# Nanobody mutations against an anti-sigma factor antagonist

The site studied here poses a mixed chemical problem: a mostly helical patch of leucines and valine, interspersed with serines and accompanied by positively charged side chains. A binder must cover nonpolar surface while accommodating the polar groups around it. The target is an anti-sigma factor antagonist from the Bacteroidota/Chlorobiota group, possibly a single domain of that protein, and the binder is a 125-residue nanobody. All structures and all changes in binding are computed predictions, not measurements.

Target sequence: MKFEIEQDDNVTVMTLKGSKLDTKIAAELKSQFILLSKAGESGHLILDLGSVNFADSSGLSALLLAHRLYRDADKKLILCNMTDRVNKLLEISQLTSVFTISNDKTSALEHIDATA

Starting nanobody: QVQLVESGGGSVQAGGSLRLSCAASGSTSSLRLMGWFRQAPGKEREGVAALNTRSGSTYYADSVKGRFTVSLDNAKNTVYLQMNSLKPEDTALYYCAAVPYVTTFALMAGFWEYWGQGTQVTVSA

This is the structural model for those sequences.
């Protein structure tokens, strides 16, 4: 899976470019989350899921790893631009309340600024 | 910030019973699921049993249903695994686990956050 990374001040915006958050890409994503969470200059993470229209349990476990890594590093993780199918999966798996969710990148940035 | 300490492992003959204990300490009030996983040599870690700390709902792997029982003592923050009618294929390193949320994927290791060091269970034929 391809993704783009943009950094500004203490915030990294990671935009996923693939359509599936599944077993095939979960290991690569986990590795990226580990690297980003440990990099001193990367700061908070906004994860844009706008291209993602399918996810499975392996993909969700990668998101949970990111949640854990960023919480433990005292940094924020915000998911944004989620499609209806990904939102539904979080709901039926009972994980919606675990994540901080914003409509789009702008709202996610405002959330970080308001709580910084 | 949560520590899990297992005890009660050991060796037993097939058909026997063992009771595993896992004491949780630290920020335990936030925990929503507690449970047990196991890993046999050459195999991946697999979910055995899990328990919702608020509702008491339990989840079991098909291979242990009817033989194993998970339970919780809230006052002691201790989860137990009663293992009856043990078989040689139950031989494994058993891990206690905990997580501060509930999920329908309760037997999948990737959804769990806190882990104990493991306690060995060996069942001889």
């Amino acid at each position: 899976m391809k993704f783009e990374i943009e950094q500004d001040d203490n915030v990294t915006v990671m935009t996923l470019k693939g359509s599936k958050l599944d077993t095939k890409i979960a290991a690569e994503l986990k590795s990226q989350f580990i690297l980003l969470s440990k990099a001193g200059e990367s700061g908070h993470l906004i994860l844009d899921l706008g291209s993602v229209n399918f996810a499975d349990s392996s993909g969700l476990s990668a998101l949970l790893l990111a949640h854990r890594l960023y919480r433990d590093a005292d940094k924020k993780l915000i998911l944004c631009n989620m499609t209806d199918r990904v939102n539904k999966l979080l709901e039926i798996s009972q994980l919606t309340s675990v994540f901080t969710i914003s409509n789009d990148k702008t709202s996610a940035l405002e959330h970080i600024d308001a709580t910084a | 910030q949560v520590q899990l300490v297992e005890s009660g492992g050991g060796s037993v003959q097939a058909g026997g019973s063992l009771r595993l204990s896992c004491a949780a300490s630290g920020s335990t009030s936030s925990l929503r699921l507690m449970g047990w996983f196991r890993q046999a040599p050459g195999k991946e870690r697999e979910g055995v049993a899990a328990l919702n700390t608020r509702s008491g709902s339990t989840y079991y792997a098909d291979s242990v249903k009817g033989r194993f029982t998970v339970s919780l003592d809230n006052a002691k923050n201790t989860v137990y695994l009663q293992m009856n009618s043990l078989k040689p294929e139950d031989t494994a390193l058993y891990y206690c686990a905990a997580v501060p949320y509930v999920t329908t994927f309760a037997l999948m290791a990737g959804f769990w956050e806190y882990w104990g060091q493991g306690t060995q269970v060996t069942v001889s034929a």

Residues are numbered sequentially along each chain, not by an antibody scheme. The starting interface is formed by the nanobody's third complementarity-determining loop, CDR3, where every mutation below lies. Each step is made on, and compared with, the template, meaning the best design so far.

## 1. F105L

Binder F105 rests against target S57 and S93. With leucine in its place, predicted binding is reduced. L105 keeps S93 but loses S57, while binder T104 gains a hydrogen bond to the backbone of target I92. The smaller side chain probably cannot span both serines as the ring does.

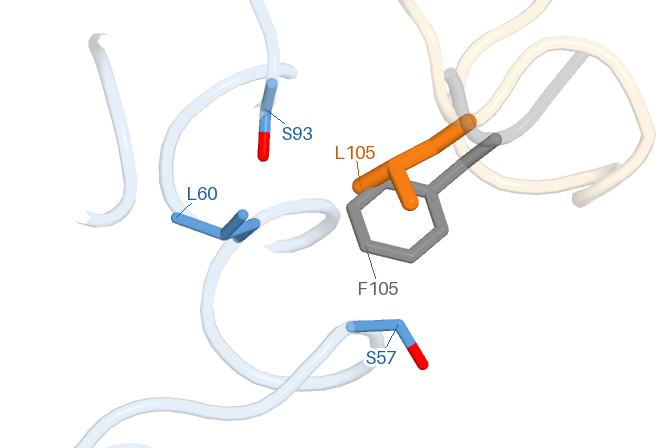
F105L near target S57, L60 and S93, with the old side chain in gray, the new one in orange and target residues in blue. Here and below, any dashes link polar atoms that lie close in one sampled model; the text goes by what most predictions agree on, which may be fewer bonds.

## 2. V102P

Binder V102 only grazes target S93, Q94 and L95. The proline variant comes out far behind in the prediction, and no reliable binding pose emerges. Proline restricts the backbone and removes its amide hydrogen, which may disturb the neighboring binder residues T103 and T104, both hydrogen-bonded to target S93.

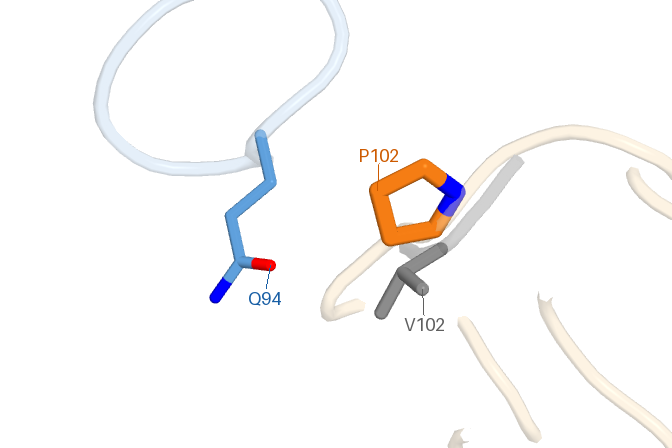
V102P beside target Q94.

## 3. W112L

Binder W112 hydrogen-bonds through its backbone to target R68. After mutation to leucine the design is much less likely to bind, by the model, and cannot be placed with confidence. Leucine has the same backbone groups, so this contact does not explain the loss; an effect on loop shape is possible.

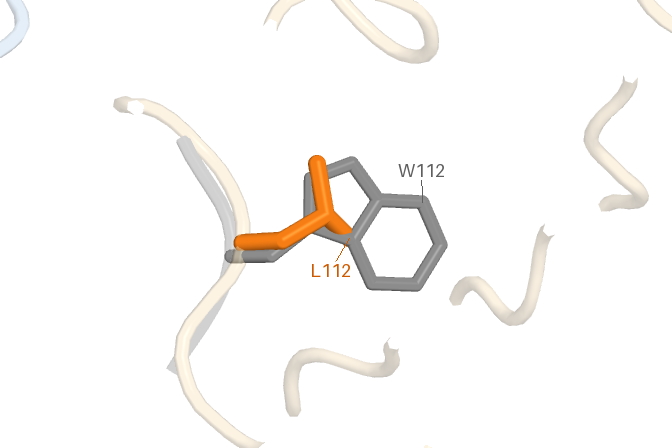
W112L, with no target residue close enough to be drawn.

## 4. V99A

Binder V99 has no stable contact with the target. On trimming it to alanine, predicted binding is improved, and this design becomes the template. A99 makes no stable contact either, so the effect is presumably indirect, perhaps a change in how the base of CDR3 settles.

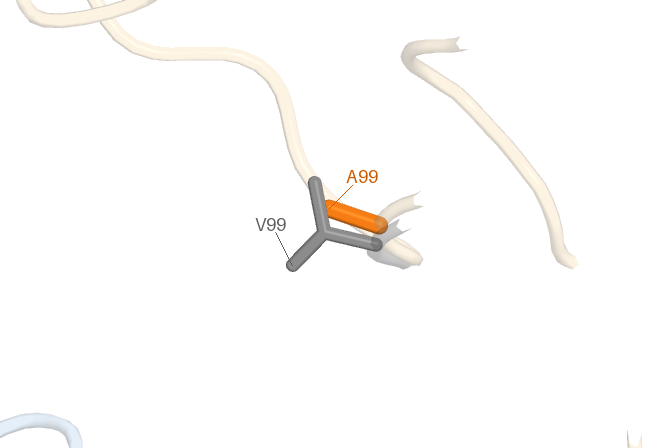
V99A, with no target residue near enough to show.

## 5. F111G

Binder F111 lies against target S57, L60, S61, L64 and L95. With glycine here the modelled interface deteriorates sharply, leaving no dependable pose. The mutation removes a ring from the middle of the leucine patch and loosens the backbone, and both changes probably contribute.

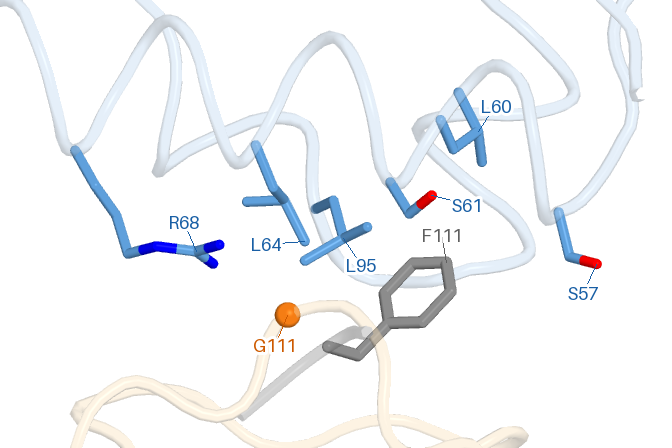
F111G laid onto the earlier design's pose, with target S57, L60, S61, L64, R68 and L95.

## 6. F105Y

In the current template, binder F105 touches target L60 as well as S57 and S93. Tyrosine leaves predicted binding essentially unchanged, and the template stays as it is. Y105 keeps the same partners. Taken with step 1, this suggests that the aromatic ring matters and that an added hydroxyl is merely tolerated.

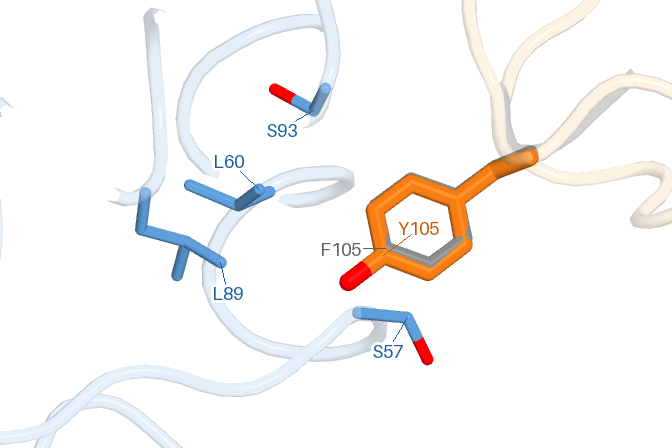
F105Y among target S57, L60, L89 and S93.

## 7. Y101F

Binder Y101 covers target L64, L95 and V98. The phenylalanine variant is inferior by the score. F101 covers the same residues, so lost packing does not account for the result. The hydroxyl may have a polar role, with nearby target R68 one possible partner.

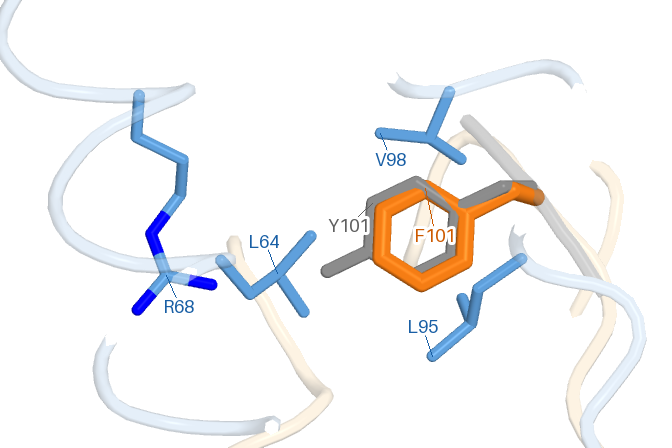
Y101F with target L64, R68, L95 and V98.

## 8. V102P

This mutation now meets the template carrying A99, where binder V102 still brushes target S93, Q94 and L95. The variant comes out behind in the prediction. P102 retains those light contacts, and binder Y101 gains a hydrogen bond to target R68. That bond evidently does not offset the cost, which may lie in backbone strain.

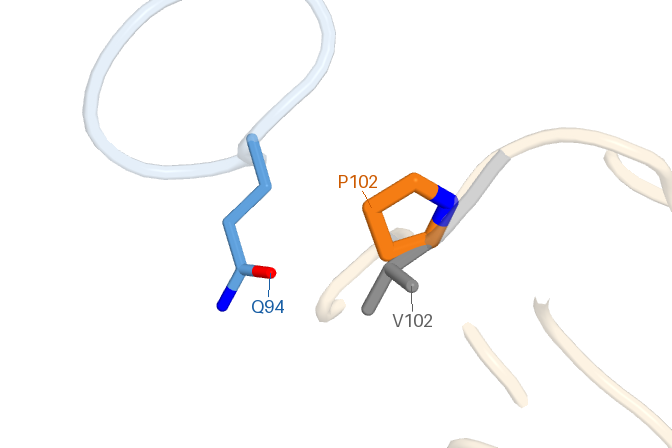
V102P next to target Q94.

## 9. E113M

Binder E113 leans on target R68 and forms a salt bridge with target R71. Methionine makes the design far less likely to bind, by the model, and no convincing pose is found. It offers length but no charge, so the likely cause is the loss of a negative partner for these arginines.

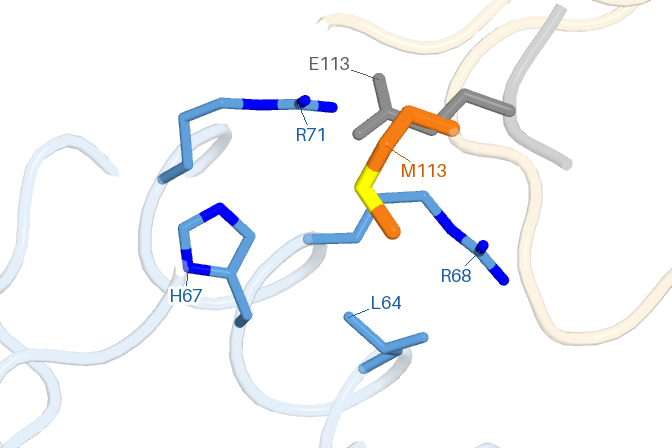
E113M with target L64, H67, R68 and R71.

## 10. Y101F and T104M

Binder Y101 sits on target L64, L95 and V98. Binder T104 touches target S93 and Q94 and shares a backbone-to-backbone hydrogen bond with S93. With both mutated, predicted binding is greatly reduced and the pose becomes uncertain. Y101F alone costs less in step 7, which suggests that methionine adds to the damage, perhaps by unsettling that backbone pairing. T104M is not tested alone.

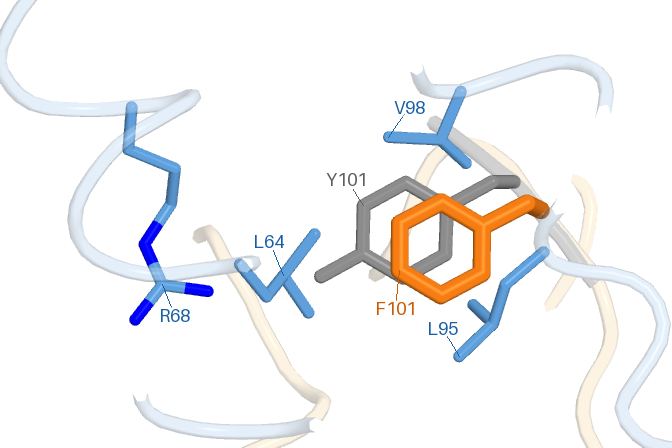
Y101F, one of the two mutations, with target L64, R68, L95 and V98.

## 11. W112L

In the template carrying A99, binder W112 makes only glancing contact with target R68. The leucine variant is superior by the score and becomes the template. L112 likewise just skims R68, so the contacts do not explain the gain. The only sequence difference from step 3 is V99A, suggesting that positions 99 and 112 jointly influence the loop's conformation.

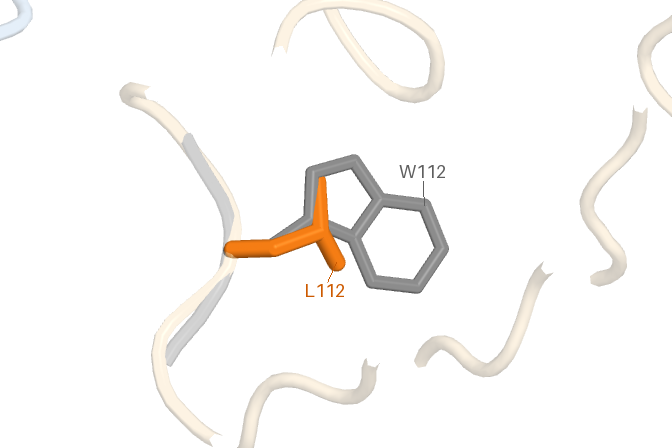
W112L, with no target residue within drawing range.

## 12. V102P

The template now holds A99 and L112, and binder V102 remains in faint contact with target S93, Q94 and L95. With proline, the modelled interface deteriorates markedly. P102 grazes only Q94 and L95. A penalty in all three backgrounds points to a backbone requirement that proline cannot meet.

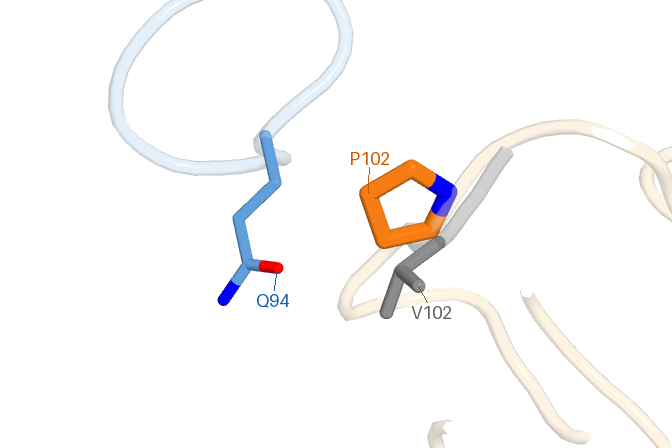
V102P alongside target Q94.

## 13. A109S and G110D

Binder A109 has no persistent target contact, and binder G110 lightly touches target S61 and L64. The double mutant comes out ahead in the prediction, and both mutations are carried forward. D110 forms a salt bridge with target K30 and rests on S61, whereas S109 still has no lasting contact. The new charge pair is a plausible explanation, but neither mutation is isolated, so the gain belongs to the two together.

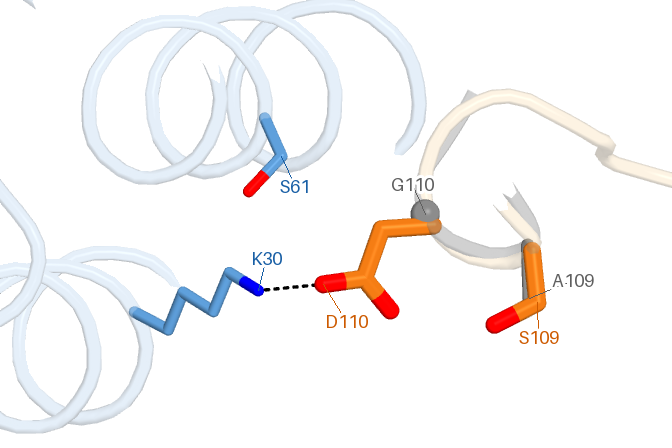
G110D and A109S with target K30 and S61.

## 14. E113L

Binder E113 still contacts target R68 and pairs with target R71. With leucine, predicted binding is sharply reduced, and the model offers no trustworthy pose. As with methionine in step 9, a nonpolar side chain appears unable to replace the carboxylate, even with D110 supplying a salt bridge elsewhere.

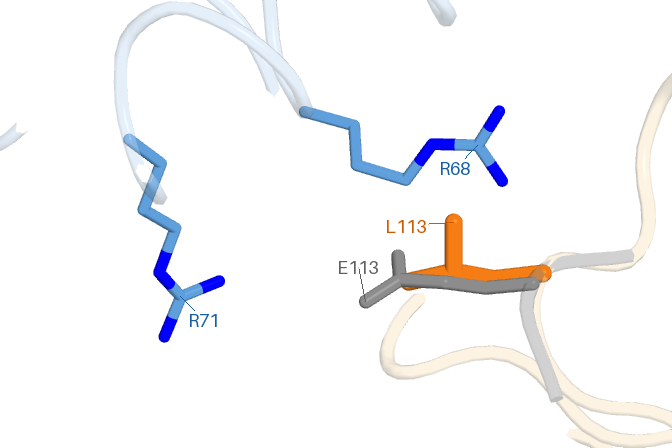
E113L facing target R68 and R71.

## 15. F105P

Binder F105 lies on target S57 and S93 in this template. The proline variant is far inferior by the score. P105 has no stable target contact, and binder T103 loses its hydrogen bond to the S93 backbone, M108 its contact with S57, and D110 its salt bridge with K30. New hydrogen bonds link binder T104 to target Q94, D110 to S57, and the E113 backbone to R68. Removing the ring and constraining the backbone seems to shift the loop into a poorer arrangement.

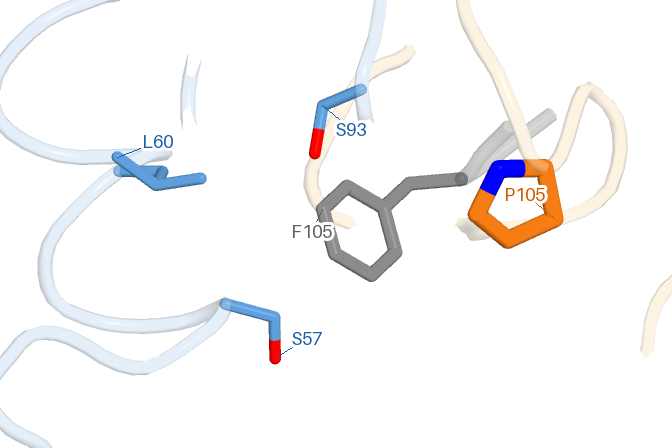
F105P with target S57, L60 and S93.

## The resulting design

The overall best design comes from step 13 and carries V99A, A109S, G110D and W112L. It is far ahead of the start in the prediction, and its interface is modelled with confidence.

Final nanobody: QVQLVESGGGSVQAGGSLRLSCAASGSTSSLRLMGWFRQAPGKEREGVAALNTRSGSTYYADSVKGRFTVSLDNAKNTVYLQMNSLKPEDTALYYCAAAPYVTTFALMSDFLEYWGQGTQVTVSA

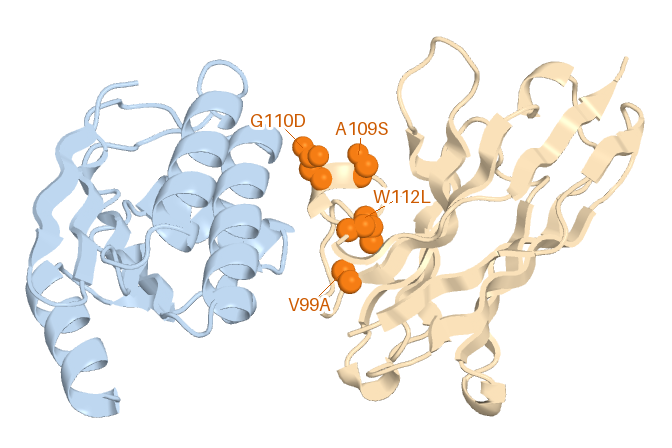
The final complex, with the target in pale blue, the binder in pale orange and side chains that differ from the start as orange spheres.

## What the target wants from a binder

The predictions favor aromatic cover for the nonpolar patch: binder F111 over target L60, L64 and L95, and binder Y101, hydroxyl included, over L64, L95 and V98. Binder position 105 suits phenylalanine or tyrosine spanning target S57 and S93. Binder T103 and T104 hydrogen-bond to the S93 backbone and M108 touches S57, although none of these three is varied alone.

Acidic side chains suit the target's positive charges, with binder E113 facing R71 and D110, introduced together with S109, facing K30. Away from the main contacts, the predictions favor alanine at binder position 99, and leucine at 112 only once that alanine is present. They disfavor proline at 102 or 105, leucine at 105, phenylalanine at 101, glycine at 111 and nonpolar replacements for E113.